Substitutions in a nanobody against a DUF86 domain-containing protein

Target, a DUF86 domain-containing protein from Candidatus Peregrinibacteria: MSPSDRQTILRKLGYLQKNIDLLLAHASVSPSDLTTDPLKRSAIERLLQTAIQSVLDSSRLLVTIEDWRGLRDERDALVILTERKVIDEDLQLRMIRAKGLRNILVHEYTEVDLVQLCAHLQSDLSDLGAFAKSLALWISKHP

Starting nanobody, numbered sequentially along the chain: EVQLVESGGGVVQPGGSLRLSCVASRIDYILYLVAWYRQTPGNQRDWLATITNNGITNYADSVKGRFTVSRDNAKNTVYLQMNSLRPEDTALYYCRDLDTTYWGQGTLVTVSS

All structures and binding outcomes here are computational predictions, presumably reasonable guesses rather than measured results.

Against the starting design, L98→M in CDR3 likely lost on binding by a wide margin. The leucine had packed against target V115 and Q116 while its backbone hydrogen-bonded to Q116. With methionine, the model could not place the nanobody reliably, suggesting that a flexible, unbranched chain was a poor stand-in despite being hydrophobic.

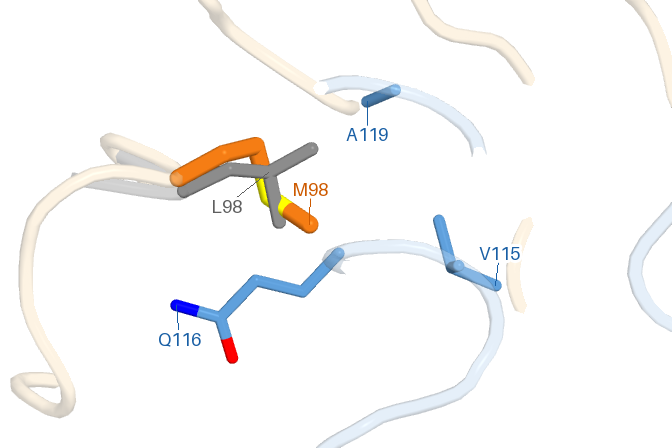
L98→M beside target V115, Q116 and A119, with the old side chain in gray, the new one in orange and target residues in blue. Dashes in these pictures mark polar contacts in a single prediction; only those that persist from model to model count as bonds in the text.

The L98→Q substitution was predicted to hurt binding badly. Again no dependable complex emerged. Glutamine lacks leucine's shape and would bring a polar amide up to the nonpolar target V115. L98 stayed.

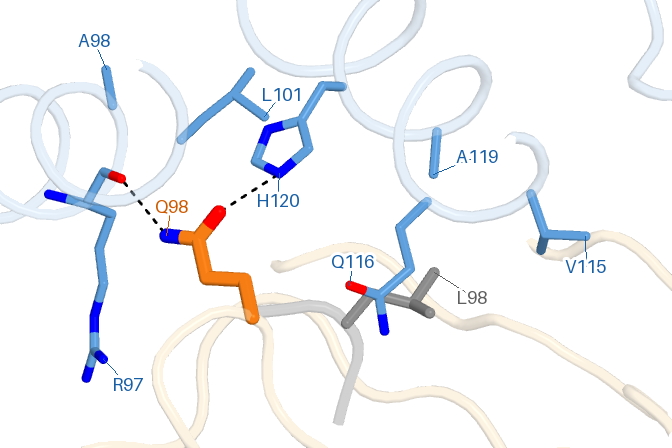
L98→Q with nearby target residues, including V115, Q116, A119 and H120.

Checked in silico, D99→P in CDR3 looked like a major downgrade. The aspartate had rested against target R97, formed a salt bridge with it and hydrogen-bonded to target H120. Proline can supply neither polar interaction and also constrains the backbone, either of which could explain why the binding mode became uncertain.

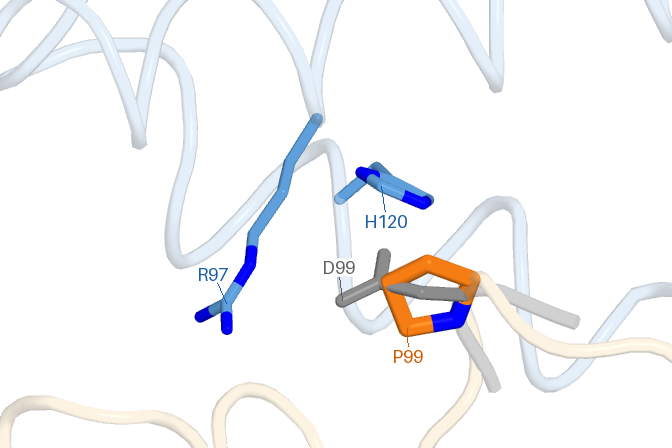
D99→P beside target R97 and H120.

If tested, Y32→D in CDR1 would be expected to come out about level with the starting design. Tyrosine had packed on target R94 and R97 and hydrogen-bonded to D127, whereas aspartate contacted only R97, adding a salt bridge. The backbones of nanobody L98 and T100 gained hydrogen bonds to target H120 and Q116, respectively, but nanobody W47 left target P31 and I56 left Q122. Gains and losses apparently balanced, and Y32 was kept.

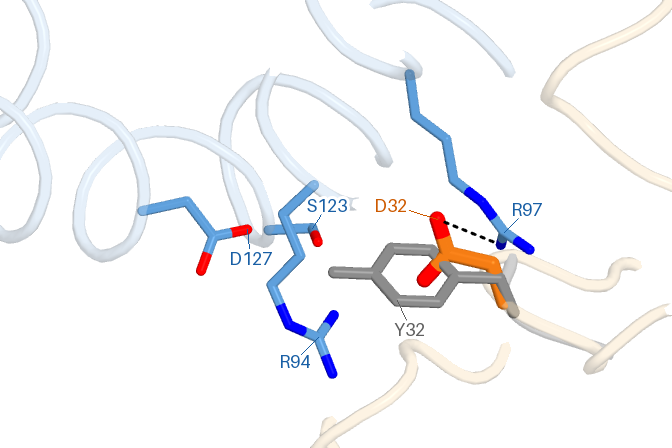
Y32→D among target R94, R97, S123 and D127.

Per the model, L33→K in CDR1 probably enhanced recognition of the target. Leucine had lain against target A119, H120 and S123. Lysine kept the packing on A119 and H120, presumably through its hydrocarbon stem, and reached target D124 with a salt bridge. Elsewhere, nanobody Y29 settled on target R97, Y37 hydrogen-bonded to D113 and the L98 backbone bonded to H120, while W47 lost target P31. This design became the current lead.

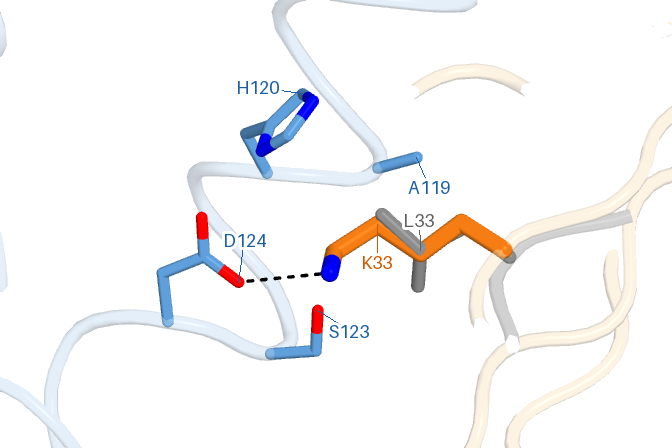
L33→K near target A119, H120, S123 and D124.

Against the current lead, I56→V in CDR2 likely lost on binding. Isoleucine had packed on target Q122, but valine made no consistent contact. Shortening the side chain while keeping its branch near the backbone seemed to give up that packing with nothing in return.

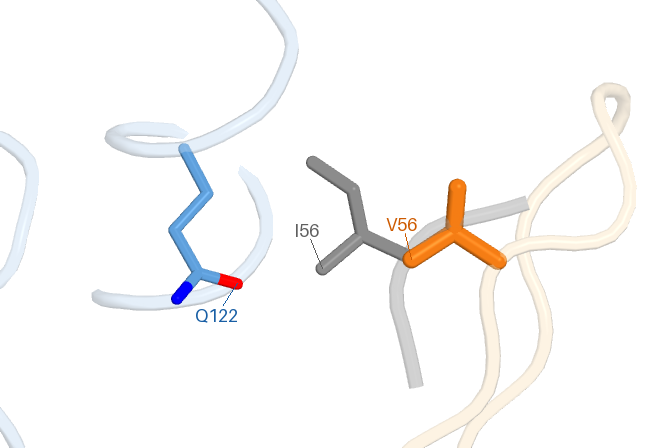
I56→V beside target Q122.

Together, Y29→F and K33→L in CDR1 and N53→L in CDR2 were predicted to help binding. F29 only grazed target R97, where tyrosine had packed. L33 kept target A119 and H120 without the salt bridge to D124, and position 53 traded a faint contact with target S123 for one with R94. Nanobody W47 regained target P31 and D99 added a hydrogen bond to Q116, while the hydrogen bonds from nanobody Y37 to target D113, N58 to Q122 and the L98 backbone to H120 disappeared. These contacts did not clearly explain the gain, and no single substitution could be credited. All three were carried forward in the current lead.

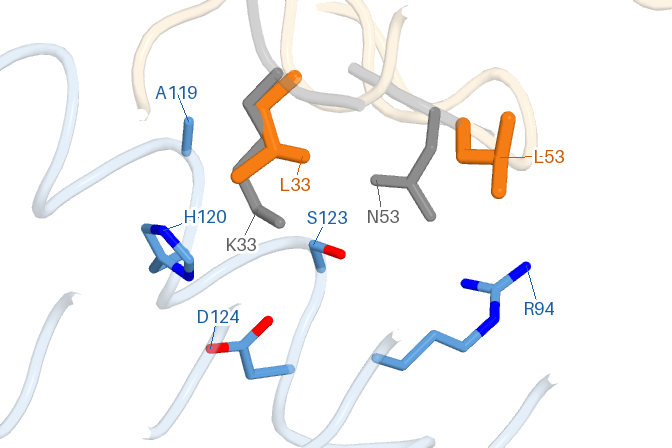
K33→L and N53→L with target R94, A119, H120, S123 and D124.

In silico, A35→S in CDR1 looked like a severe downgrade. Alanine had only brushed target V115, yet serine left the model unable to settle on a complex. So light a contact did not account for the effect, though a hydroxyl may have been unwelcome in nonpolar surroundings.

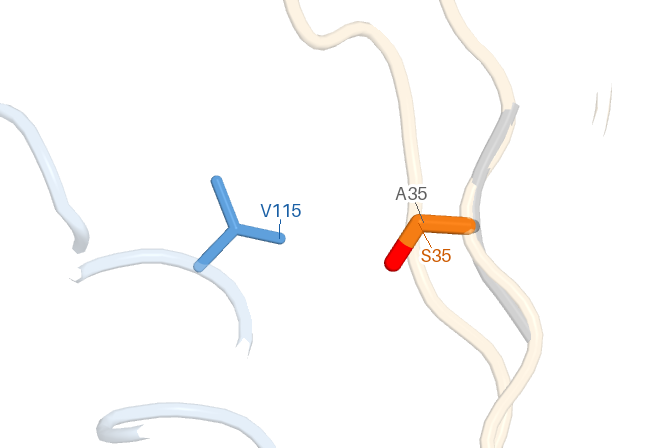
A35→S near target V115, with the variant laid onto the earlier design's pose.

In a test, D99→E would be expected to fall far behind the current lead. Glutamate still packed on target R97 and hydrogen-bonded to H120, but lost the salt bridge to R97 and the hydrogen bond to Q116. Target R97 also lost its hydrogen bond with the nanobody I30 backbone and its salt bridge with nanobody D97. The charge was unchanged, so the extra methylene probably upset a closely fitted polar network.

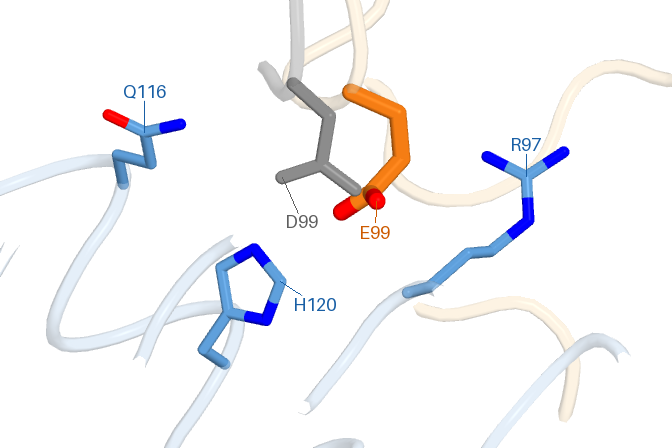
D99→E among target R97, Q116 and H120.

According to the model, L33→F probably impaired recognition. Phenylalanine retained the packing on target A119 and H120 and added S123, and nanobody N58 recovered its hydrogen bond to target Q122. The added contacts did not explain the decline; a rigid ring may simply have fitted less comfortably than an aliphatic chain.

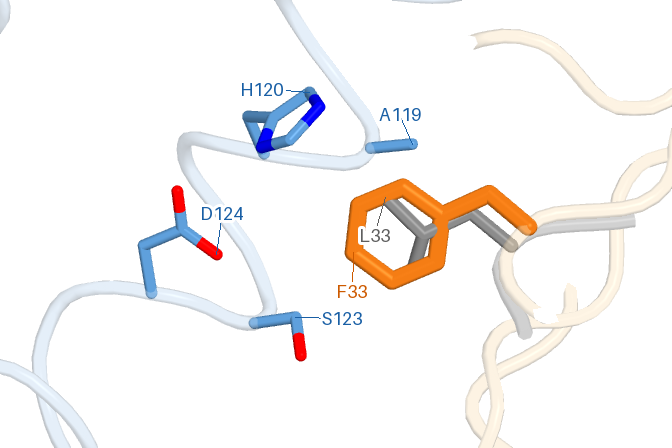
L33→F near target A119, H120, S123 and D124.

Compared with the current lead, L33→T likely lost heavily on binding, and no trustworthy arrangement of the two proteins was found. Leucine, lysine and phenylalanine had all reached target A119 and H120. The short, polar threonine perhaps could not cover that patch.

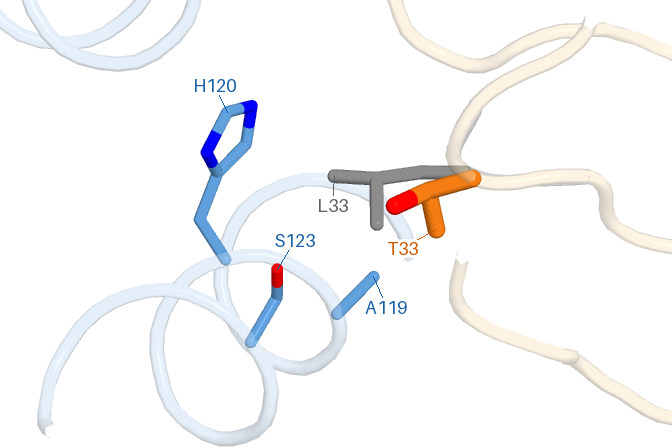
L33→T near target A119, H120 and S123, with the variant laid onto the earlier design's pose.

The D99→W substitution was computed to hurt binding severely, leaving the nanobody's placement unresolved. A bulky, neutral indole replaced the small carboxylate that had linked target R97, Q116 and H120. Along with proline and glutamate, this pointed to a need for both the charge and the size of aspartate.

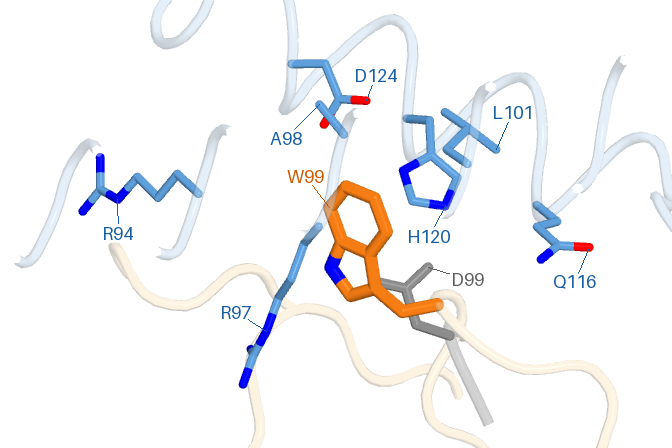
D99→W with nearby target residues, including R97, Q116, H120 and D124.

Checked computationally, Y32→F looked like a wash. Tyrosine in the current lead packed on target R94 and R97, and phenylalanine kept only R97. The hydroxyl and the R94 contact therefore seemed to add little in this background. Y32 remained.

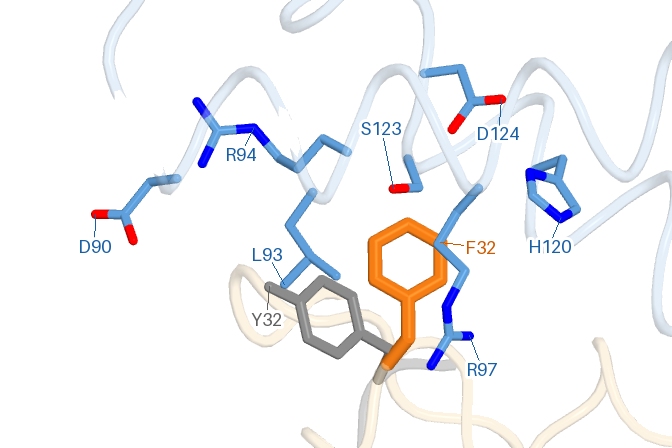
Y32→F with nearby target residues, including D90, R94, R97 and H120.

If tested, a design combining T52→Q in CDR2 with L98→F and D99→E would be expected to finish far behind the current lead. T52 had packed on target S123, L98 on V115 and Q116, and D99 had engaged R97, Q116 and H120. The variant gave no credible complex. D99→E had been very damaging alone and might have sufficed, so the effect of F98 could not be separated.

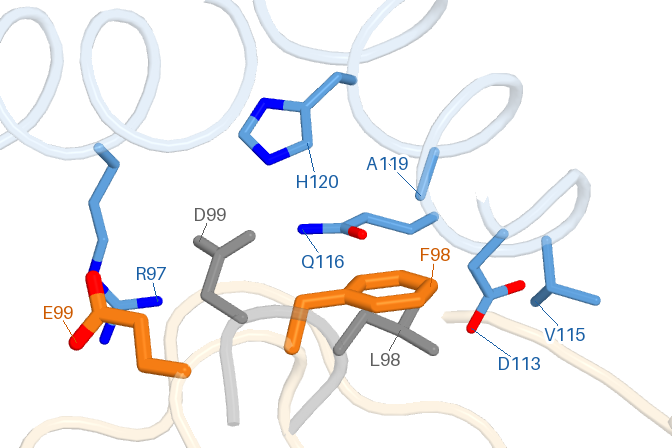
L98→F and D99→E near target R97, V115, Q116 and H120, with the variant laid onto the earlier design's pose.

By the model's account, T52→Q alone probably impaired recognition. Threonine's packing on target S123 gave way to glancing contacts with Q122 and S123, and the nanobody shifted. Its Y37, N58 and R96 gained hydrogen bonds to target D113, Q122 and Q116, respectively. However, the I30 backbone lost its bond to target R97, W47 lost P31 and I56 lost Q122. The longer side chain may have nudged the nanobody out of a better fit.

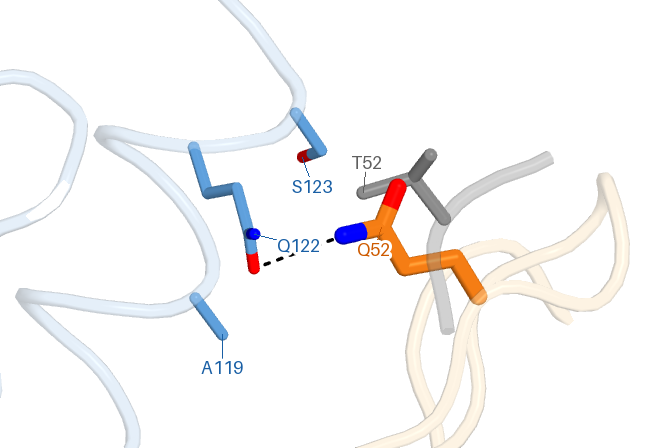
T52→Q beside target A119, Q122 and S123.

Against the current lead, I30→R in CDR1 likely won on binding. Isoleucine had contributed only a backbone hydrogen bond to target R97. Arginine preserved it and added a salt bridge to target D90, plausibly by putting a long, positive side chain within reach of that acid. Nanobody N58 also gained a hydrogen bond to the backbone of target V29. This design became the current lead.

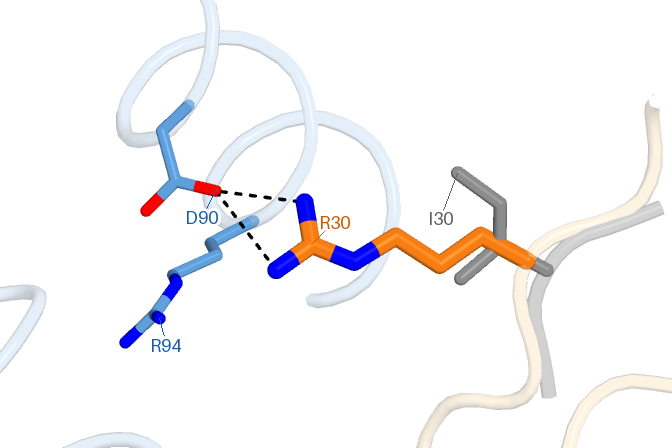
I30→R near target D90 and R94.

The I56→A substitution was predicted to help binding. Alanine still packed on target Q122, and the neighboring nanobody T57 gained a backbone hydrogen bond to it. Since valine had fared worse, smaller size alone was an unlikely explanation; removing the branch may have let the CDR2 backbone approach more closely. A56 joined the current lead.

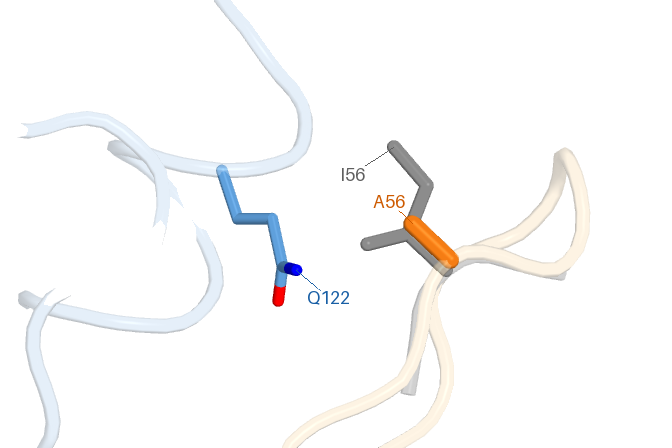
I56→A beside target Q122.

In silico, Y32→N looked like a downgrade. Both residues packed on target R97, so the contacts did not explain the difference. Asparagine offers neither an aromatic face nor a negative charge to that arginine, which may be why it fell short where phenylalanine and aspartate had held level. Y32 was retained.

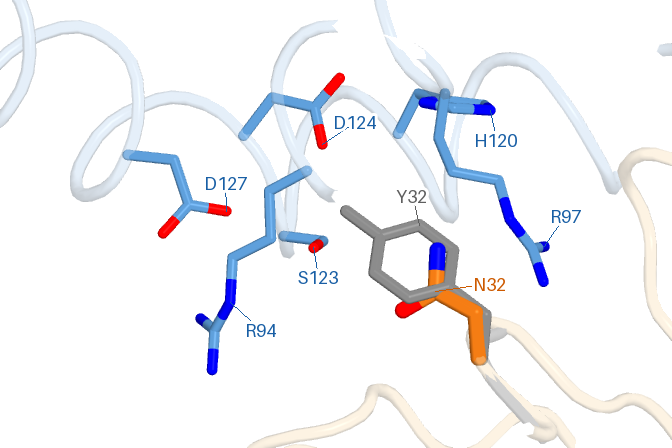
Y32→N with nearby target residues, including R94, R97, H120 and D127.

The best design overall carried Y29→F, I30→R, N53→L and I56→A, with position 33 back at its original leucine. It had a confidently modelled interface and was predicted to bind far better than the start.

Final nanobody: EVQLVESGGGVVQPGGSLRLSCVASRIDFRLYLVAWYRQTPGNQRDWLATITLNGATNYADSVKGRFTVSRDNAKNTVYLQMNSLRPEDTALYYCRDLDTTYWGQGTLVTVSS

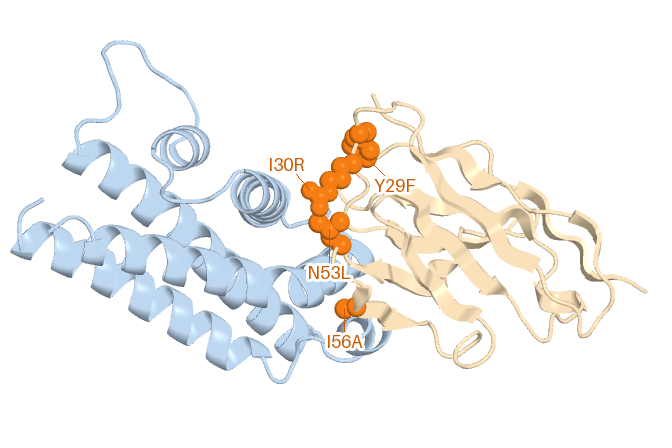
The whole final complex, with the target in pale blue, the nanobody in pale orange and side chains that differ from the start as orange spheres.

For this largely helical site, the predictions favor preserving CDR3. Nanobody L98 supplies a branched hydrophobic side chain against target V115 and Q116, and D99 a short acid among target R97, Q116 and H120. Beside them, nanobody R96 pairs with target D113 and D97 with target R97, while framework W47 covers target P31 and V115, although these positions were never varied.

In CDR1, the predictions favor arginine at 30 to reach target D90, even with the like-charged target R94 nearby. They also favor an aromatic ring or aspartate at 32 against target R97, leucine or lysine at 33 over target A119 and H120, and alanine at 35. In CDR2 they favor compact residues, T52 and A56, against target Q122 and S123, with hydrogen bonds from nanobody N54 to target R94, the T57 backbone to Q122, and N58 to the backbone of V29.

The predictions argue most strongly against replacing nanobody L98 or D99, even conservatively, and against threonine at 33 or serine at 35. Asparagine at 32, phenylalanine at 33, glutamine at 52 and valine at 56 carried smaller but clear predicted costs.